Scientist: One arginine catches my eye, standing out from a helix with more arginines close by. What can an antibody do with it? The target is an excisionase family DNA binding protein from Micrococcales, and the binder is an Fv with a heavy chain (HC) and a light chain (LC), each numbered sequentially.
Target: MPAFTQSPPIISIPEAAARGYASEATLRRHIRAGRLPAIRIGHRIKLRVADLDAHVDAAGVSPVDSAISVIADHVDDLDEAHRARLSALLGGDAA
Starting design: VH: EVQLVQSGAEVKKPGESLKISCKGSGYTFTDYAIHWVRQAPGQRLEWMGSIDTEDGETAYNQKFKDRFVFSLDTSVSTAYLQISSLKAEDTAVYYCARNGGVDFDYWGQGTTVTVSS VL: DIQMTQSPSSVSASVGDRVTITCSASQGIKYYLNWYQQKPGKAPKLLIYHADNLQSGVPSRFSGSGSGTDFTLTISSLQPEDFATYYCQYFFYRIRTFGGGTKLEIK

Folding the sequences together gives this model.
Amino acid sequence: MPAFTQSPPIISIPEAAARGYASEATLRRHIRAGRLPAIRIGHRIKLRVADLDAHVDAAGVSPVDSAISVIADHVDDLDEAHRARLSALLGGDAA
Amino acid sequence: EVQLVQSGAEVKKPGESLKISCKGSGYTFTDYAIHWVRQAPGQRLEWMGSIDTEDGETAYNQKFKDRFVFSLDTSVSTAYLQISSLKAEDTAVYYCARNGGVDFDYWGQGTTVTVSS
Amino acid sequence: DIQMTQSPSSVSASVGDRVTITCSASQGIKYYLNWYQQKPGKAPKLLIYHADNLQSGVPSRFSGSGSGTDFTLTISSLQPEDFATYYCQYFFYRIRTFGGGTKLEIK
């Protein structure tokens, strides 16, 4: 008999946050942005653990978030060239 | 009774601009992003991009970054698609659709845009 | 870029037939695929989400299967109202990609 009961469960947004995937606000933002798929059961939003693992690391530290935190910790050390480079990388947004 | 109601058909000449509206009702508008999808005559559905209805953050399909602008007026639960410098190839039906974790459970009725000389 | 290929591009079938429509991805996409029905002059309607989940209000004769690169929409017993074009749709993060569509005609 296959052991399908070992598959990651479907969990709530508060439970995903408690497991350390991201804050509830971040999870809701990602769901709304189309970055994290969800399942709707009645009025509740549920998340597959497999989707969380594929999209948001269980350890709570993404490479991008880590890079942002490092920059934020050293924001006073950013020179004009650093700021110009960051602006160029981010300048693809519609304004 | 969730509804997305779009503004009416448009007939335009090349070089003109237009703005399509998409009004959501029957649900909390800021809980769902609005996506825009285009369908040229006889062609497949084509995803254009999205706008987050809480903070206004946009994401565009690269094909649509230059002349297509998404915006909101959350006070009237309405999203907008503005198209500038219209070209004949912009002739299509434009749909809005909502996403709250499941793509796309409700769609607007579509706005037919015809661009001809 | 992920490309989605639907086959067949059209199919004719009789009321009561079992109909199978396929959608293939150029790379593995797990189960990140939805199916839509579109009737002439109407907006698409969500049928199946995340490969095999039936949307509320959709008749149980519709089902989805597959994962990875190959996906199938099945109508177990075709009804006259199923006469439409069917689209698959890949999604990941903010990107959405539709297949070319399969037009279902009833003989």

Colleague: That arginine is the target's R32. In the starting design, HC D52 forms a salt bridge with it, while LC loops reach R35, R48, D51 and H55. The structures and the rankings alike are computed: a design's place comes from a predicted interface score, not a measured affinity, so real binding is unknown.

Scientist: The first trial pairs HC G100S in CDR-H3 with LC R96K in CDR-L3. How does it fare?

Colleague: It scores below the starting design, which stays the running best. There, the backbone of HC G100 H-bonds to the target's R40, and the side chain of LC R96 H-bonds to the backbone of G34. The variant's pose is too uncertain to show what replaces them, so the contacts don't explain the drop.

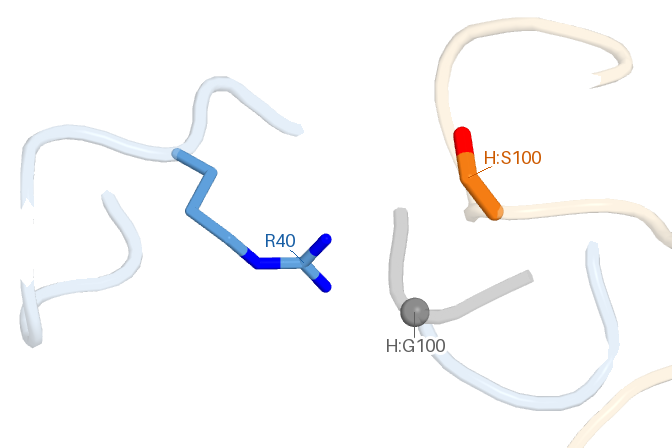
Close-up of HC G100S near the target's R40, with the old side chain in gray, the new one in orange and target residues in blue. In every panel, a dashed line is a polar contact in that particular model; the discussion ignores those that don't recur across predictions.

Scientist: Next come HC A33W in CDR-H1 and LC Y93N in CDR-L3.

Colleague: This trial scores below the running best, which is unchanged. HC A33 is a small residue at the edge of R32, and LC Y93 lies against R35 and H55. The new pose can't be trusted in detail. Asparagine probably covers those two residues less well than an aromatic ring, but tryptophan arrives at the same time, so the blame can't be divided.

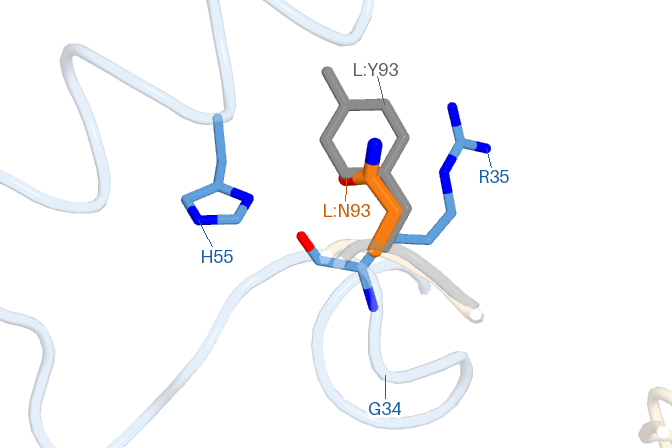
Close-up of LC Y93N with the target's G34, R35 and H55.

Scientist: Then LC Y32K in CDR-L1, together with LC Y93F?

Colleague: Far below the running best, so nothing carries forward. LC Y32 H-bonds to D51 and rests against it, and LC Y93 still covers R35 and H55. Lysine could in principle pair with D51, and phenylalanine keeps the ring at 93, so the known contacts don't account for so large a fall. The variant has no reliable pose to add.

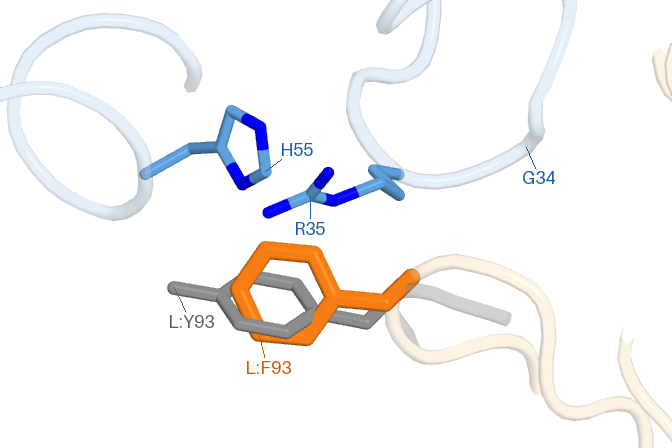
Close-up of LC Y93F, laid onto the earlier design's pose, with the target's G34, R35 and H55.

Scientist: What about HC E54G in CDR-H2 with HC V102I in CDR-H3?

Colleague: It scores above the running best and takes its place. E54 lies along R32, and glycine keeps only a marginal contact there. V102 grazes A38, I39 and R40; isoleucine grazes A38 alone. Nearby, HC D52 gains contact with A33. That is little to set against a lost acid, so the contacts don't really explain the gain.

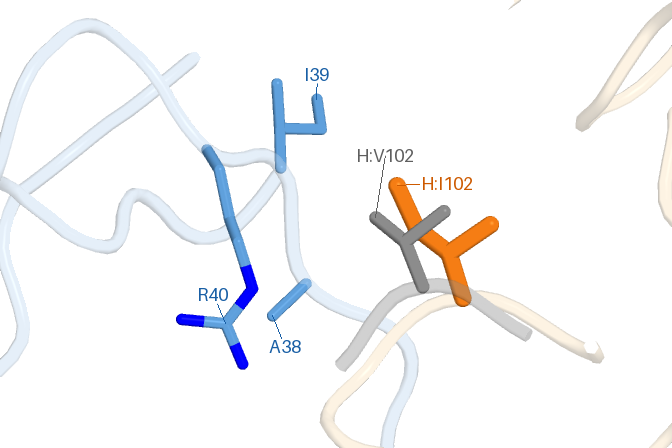
Close-up of HC V102I with the target's A38, I39 and R40.

Scientist: On that new background, HC D55T in CDR-H2 and HC G101E in CDR-H3.

Colleague: This trial also scores above the running best, and both substitutions are kept. D55 only skims R29 and R32, and T55 has no steady contact. G101 shares a backbone-to-backbone H-bond with A38; E101 instead sits against I31 and I45 and forms a salt bridge with R32. The side chain of HC N99 now H-bonds to the backbone of I31. In exchange, D52 loses its salt bridge with R32. An acid facing an arginine plausibly helps, though D55T shares the credit.

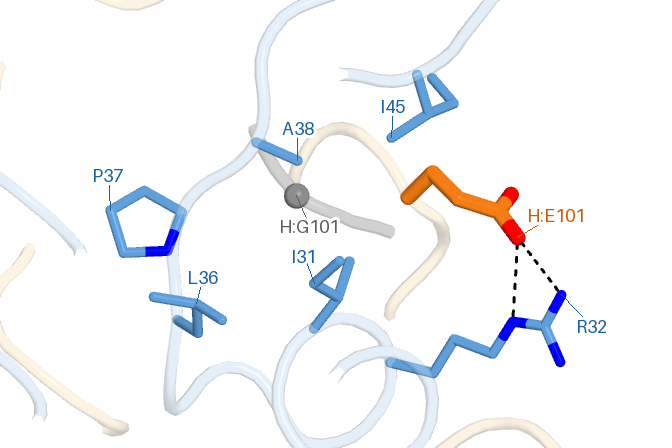
Close-up of HC G101E with the target's I31, R32 and I45.

Scientist: The same position changes again: HC E101W, with LC Q55E in CDR-L2.

Colleague: Above the running best, so W101 and E55 go forward. The salt bridge to R32 goes, but tryptophan spreads over R28, I31, R32 and I45. LC position 55 has no steady contact before or after. A broad aromatic side chain likely suits this mix of isoleucines and arginines, although the pairing leaves that unproven.

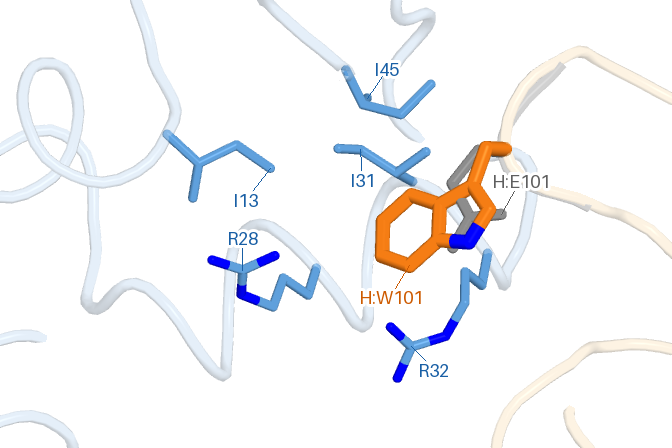
Close-up of HC E101W with the target's R28, I31, R32 and I45.

Scientist: Now HC D31Y in CDR-H1 and LC Y93R.

Colleague: It scores far below the running best, which holds. HC position 31 looks the same either way: its backbone H-bonds to R32 and its side chain lies alongside. LC Y93 has been covering H55, A58 and A59, with its side chain H-bonded to the backbone of both alanines. R93 keeps H55 but H-bonds to the backbone of A54 instead. The lost alanine contacts may matter, but D31Y isn't cleared.

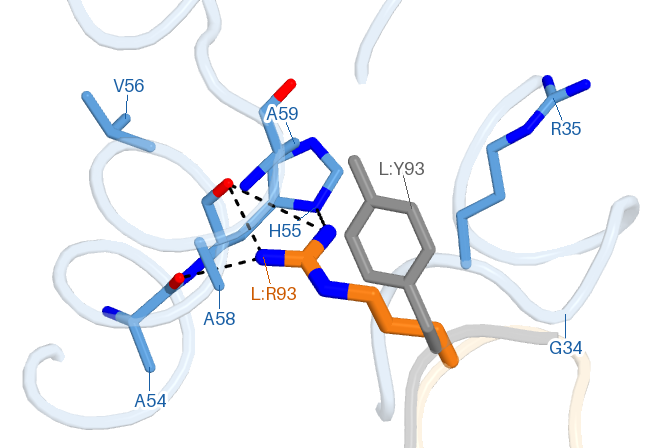
Close-up of LC Y93R with the target's A54, H55, A58 and A59.

Scientist: HC A33L, then, with LC S56N in CDR-L2.

Colleague: Far below, and the running best stands. L33 keeps what A33 has, a backbone-to-backbone H-bond with R32 and contact with A33 of the target. LC N56 merely brushes R40, where S56 has no steady contact. Elsewhere, LC Y32 and LC F92 both come away from H55. The larger leucine may disturb the fit, but that is a guess from size alone.

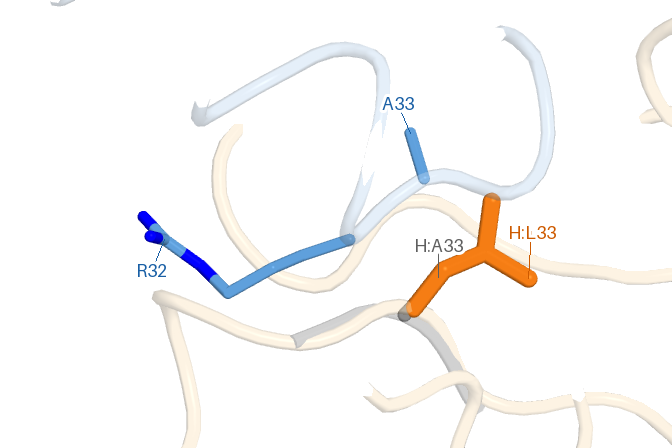
Close-up of HC A33L with the target's R32 and A33.

Scientist: Two CDR-H3 substitutions follow, HC G100L and HC I102D.

Colleague: The pair scores far below the running best, and neither is kept. G100 just touches I31 and R32, while I102 now sits against I39. No dependable pose exists for the variant. Aspartate is a poor stand-in for isoleucine against a greasy neighbor, which may contribute, but the bulk added at 100 is just as open to suspicion.

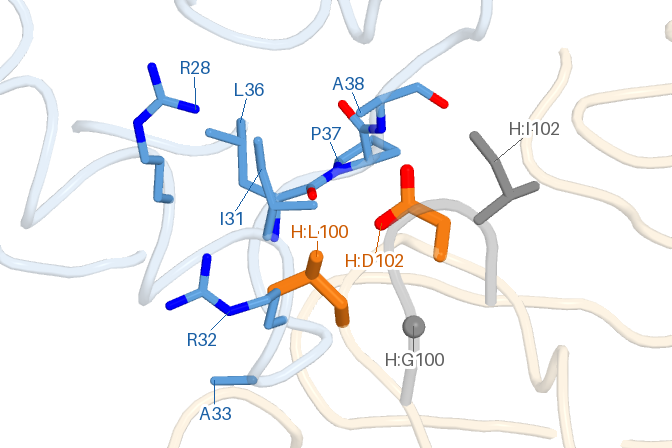
Close-up of HC G100L and HC I102D, laid onto the earlier design's pose, with the target's I31, R32 and A38.

Scientist: How do HC W101K and LC Y32V do?

Colleague: Far below the running best, which keeps W101 and Y32. W101 covers R28, I31, R32 and I45; LC Y32 H-bonds to D51 and lies against D51 and H55. The variant's own contacts can't be read. Lysine probably suffers from its positive charge near R28 and R32, while valine has no side-chain group to H-bond with D51. Either could be costly.

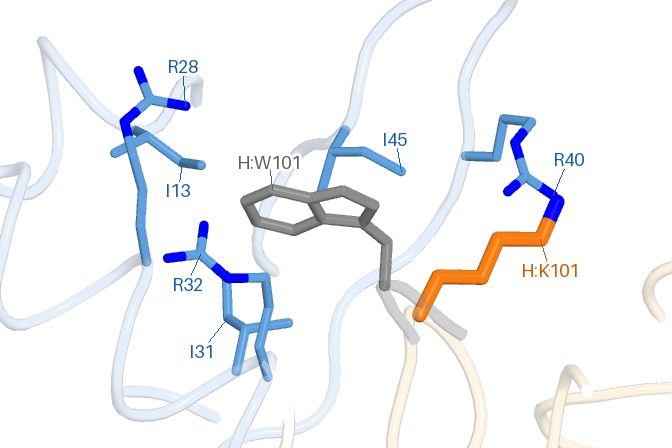
Close-up of HC W101K, laid onto the earlier design's pose, with the target's R28, I31, R32 and I45.

Scientist: Next, HC D31H in CDR-H1 and HC E57D in CDR-H2.

Colleague: This one scores above the running best and replaces it. H31 keeps the backbone H-bond to R32 but gives up D31's side-chain contact. E57 only grazes R35, whereas D57 forms a salt bridge with it. LC N53 also settles against I39, while LC R94 loses a backbone-to-backbone H-bond with G34. The new salt bridge is the likeliest help, though D31H can't be separated from it.

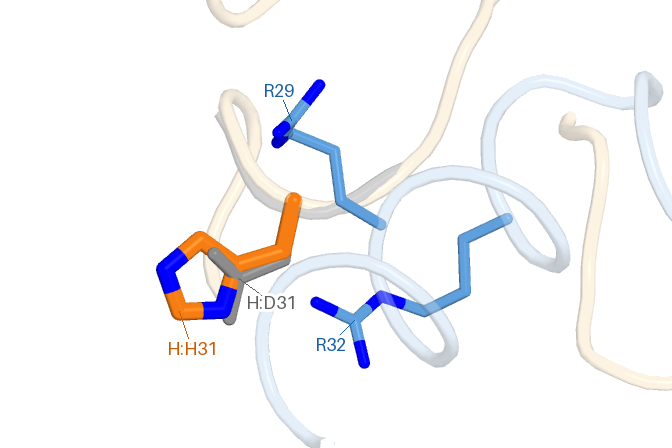
Close-up of HC D31H with the target's R29 and R32.

Scientist: From there, HC Y32P in CDR-H1 and LC Y31F in CDR-L1.

Colleague: Far below the running best, so both tyrosines stay. HC Y32 lies against R32. LC Y31 covers R48 and D51 and H-bonds to D51. The variant's pose is too unsure to compare. Phenylalanine lacks the hydroxyl to H-bond with D51, and proline lacks an aromatic ring for R32; the trial doesn't say which counts more.

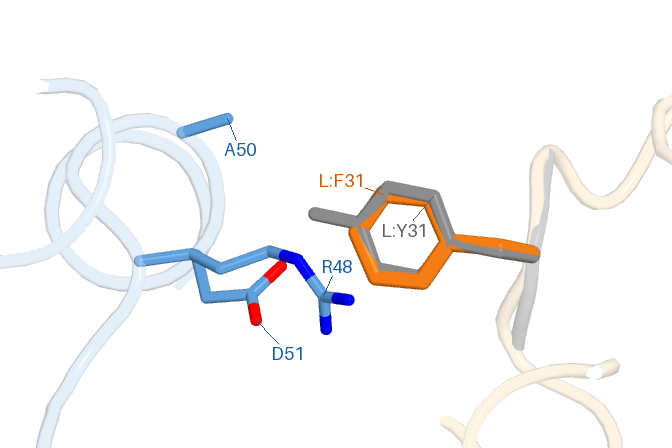
Close-up of LC Y31F, laid onto the earlier design's pose, with the target's R48 and D51.

Scientist: LC Y31F appears again, this time with LC H50K in CDR-L2.

Colleague: Again far below, and the running best is untouched. LC H50 rests on P37 and H-bonds to R48. Lysine would bring a positive charge toward that arginine, a plausible penalty on top of the hydroxyl missing at 31. With no trustworthy pose, the two can't be weighed separately.

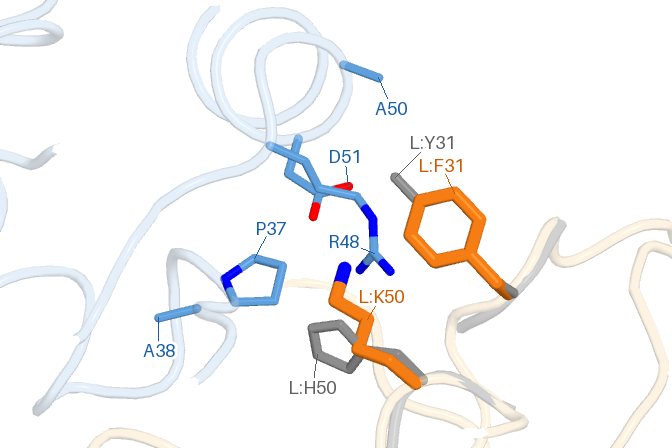
Close-up of LC H50K and LC Y31F, laid onto the earlier design's pose, with the target's P37, R48 and D51.

Scientist: HC G100E and LC R94K?

Colleague: They score far below the running best, and the binder is modelled in a different pose. G100 only touches I31 and R32; E100 forms salt bridges with R29 and R35 and H-bonds to H30. LC R94 lies along R35 despite their like charges, whereas K94 ends up at A17, G20 and A22. Because the whole pose moves, these local contacts don't explain the fall.

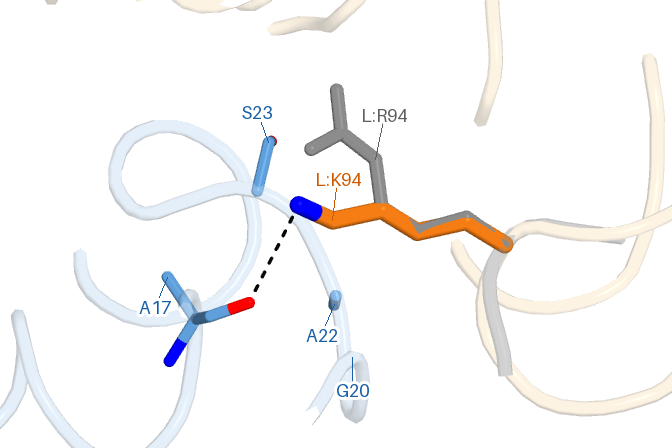
Close-up of LC R94K, with the old binder laid onto the new pose, and the target's A17, G20 and A22.

Scientist: What happens with LC Y31L and LC Y93W?

Colleague: The result is far below the running best, which remains. L31 has no steady contact, so the hold on R48 and the H-bond to D51 vanish. W93 keeps A58 and A59 and gains H55, but leaves R35. Leucine can't H-bond through its side chain, a likely part of the loss, though W93 can't be ruled out.

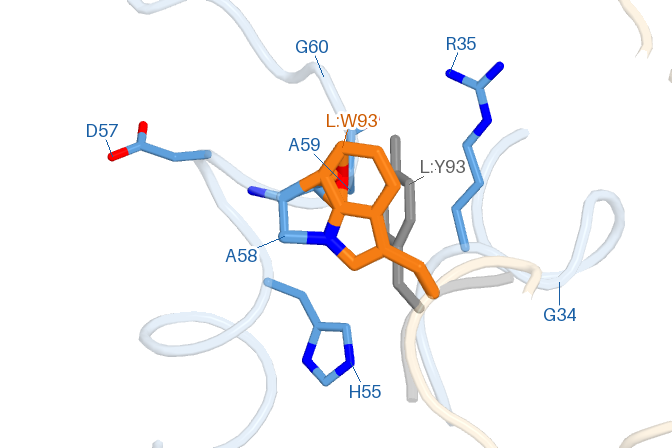
Close-up of LC Y93W with the target's R35, H55, A58 and A59.

Scientist: HC N99L in CDR-H3 comes with LC N53E in CDR-L2.

Colleague: Far below once more, with no change to the running best. The side chain of HC N99 H-bonds to the backbone of I31 and also lies against R32; LC N53 sits on I39. Leucine can't make that H-bond, which probably hurts. The unreliable pose leaves the share of N53E open.

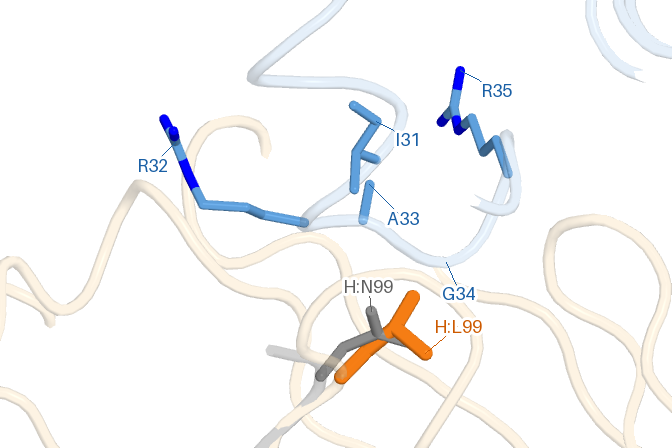
Close-up of HC N99L, laid onto the earlier design's pose, with the target's I31 and R32.

Scientist: And HC Y32T with LC N53S?

Colleague: It scores below the running best, so neither is adopted. T32 still contacts R32, but S53 has no steady contact where N53 meets I39. The backbone H-bond from HC H31 to R32 disappears, and HC R98 comes close to R32 with the same charge. Threonine offers less surface than tyrosine, a possible reason, but N53S may matter too.

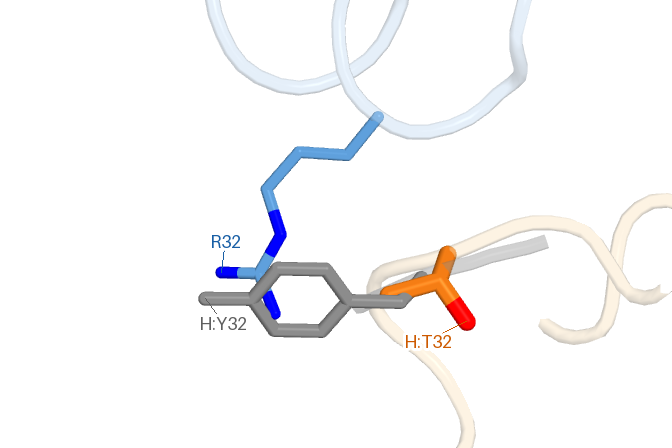
Close-up of HC Y32T with the target's R32.

Scientist: Which design finishes on top, and what does it carry?

Colleague: The one from the trial of HC D31H and HC E57D. It also carries HC E54G, V102I, D55T and G101W, plus LC Q55E, and it scores far above the start.
Final design: VH: EVQLVQSGAEVKKPGESLKISCKGSGYTFTHYAIHWVRQAPGQRLEWMGSIDTGTGDTAYNQKFKDRFVFSLDTSVSTAYLQISSLKAEDTAVYYCARNGWIDFDYWGQGTTVTVSS VL: DIQMTQSPSSVSASVGDRVTITCSASQGIKYYLNWYQQKPGKAPKLLIYHADNLESGVPSRFSGSGSGTDFTLTISSLQPEDFATYYCQYFFYRIRTFGGGTKLEIK

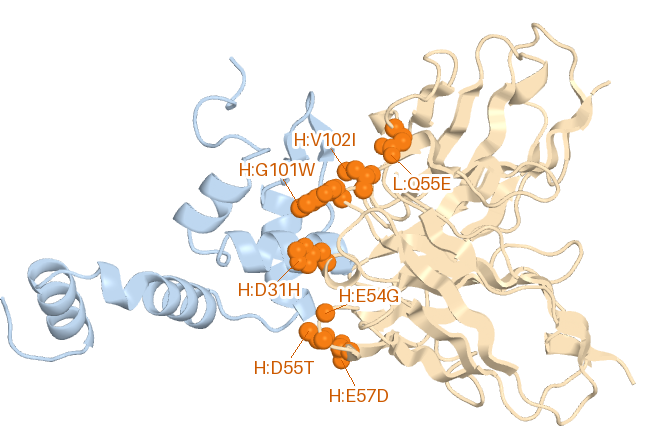
The whole final complex, with the target in pale blue, the binder in pale orange and the side chains that differ from the start as orange spheres.

Scientist: So what does this target want from a binder?

Colleague: The predictions favor a broad aromatic at HC 101, over R28, I31, R32 and I45. Glutamate there scores above glycine and tryptophan above glutamate, while lysine falls far below, always with a partner substitution. Around it, they favor keeping HC Y32 against R32, N99 for its H-bond to the backbone of I31, and small residues at 33 and 100, where every larger choice tried loses.

On the LC, tyrosines at 31 and 32 suit D51, with Y31 also covering R48. Y93 outlasts asparagine, phenylalanine, arginine and tryptophan, but never in a trial of its own. H50 and N53 also look worth keeping, at R48 and I39.

Acids help only where they meet an arginine in a pose that holds: D57 pairs with R35, and in the final model LC E55 pairs with R40. HC G100E makes salt bridges and still falls far below. What to avoid, then, is extra positive charge facing the arginines, bulk at HC 33 or 100, and loss of the LC tyrosines' hydroxyls. Since every trial joins two substitutions, each of these lessons is a lean, not a proof.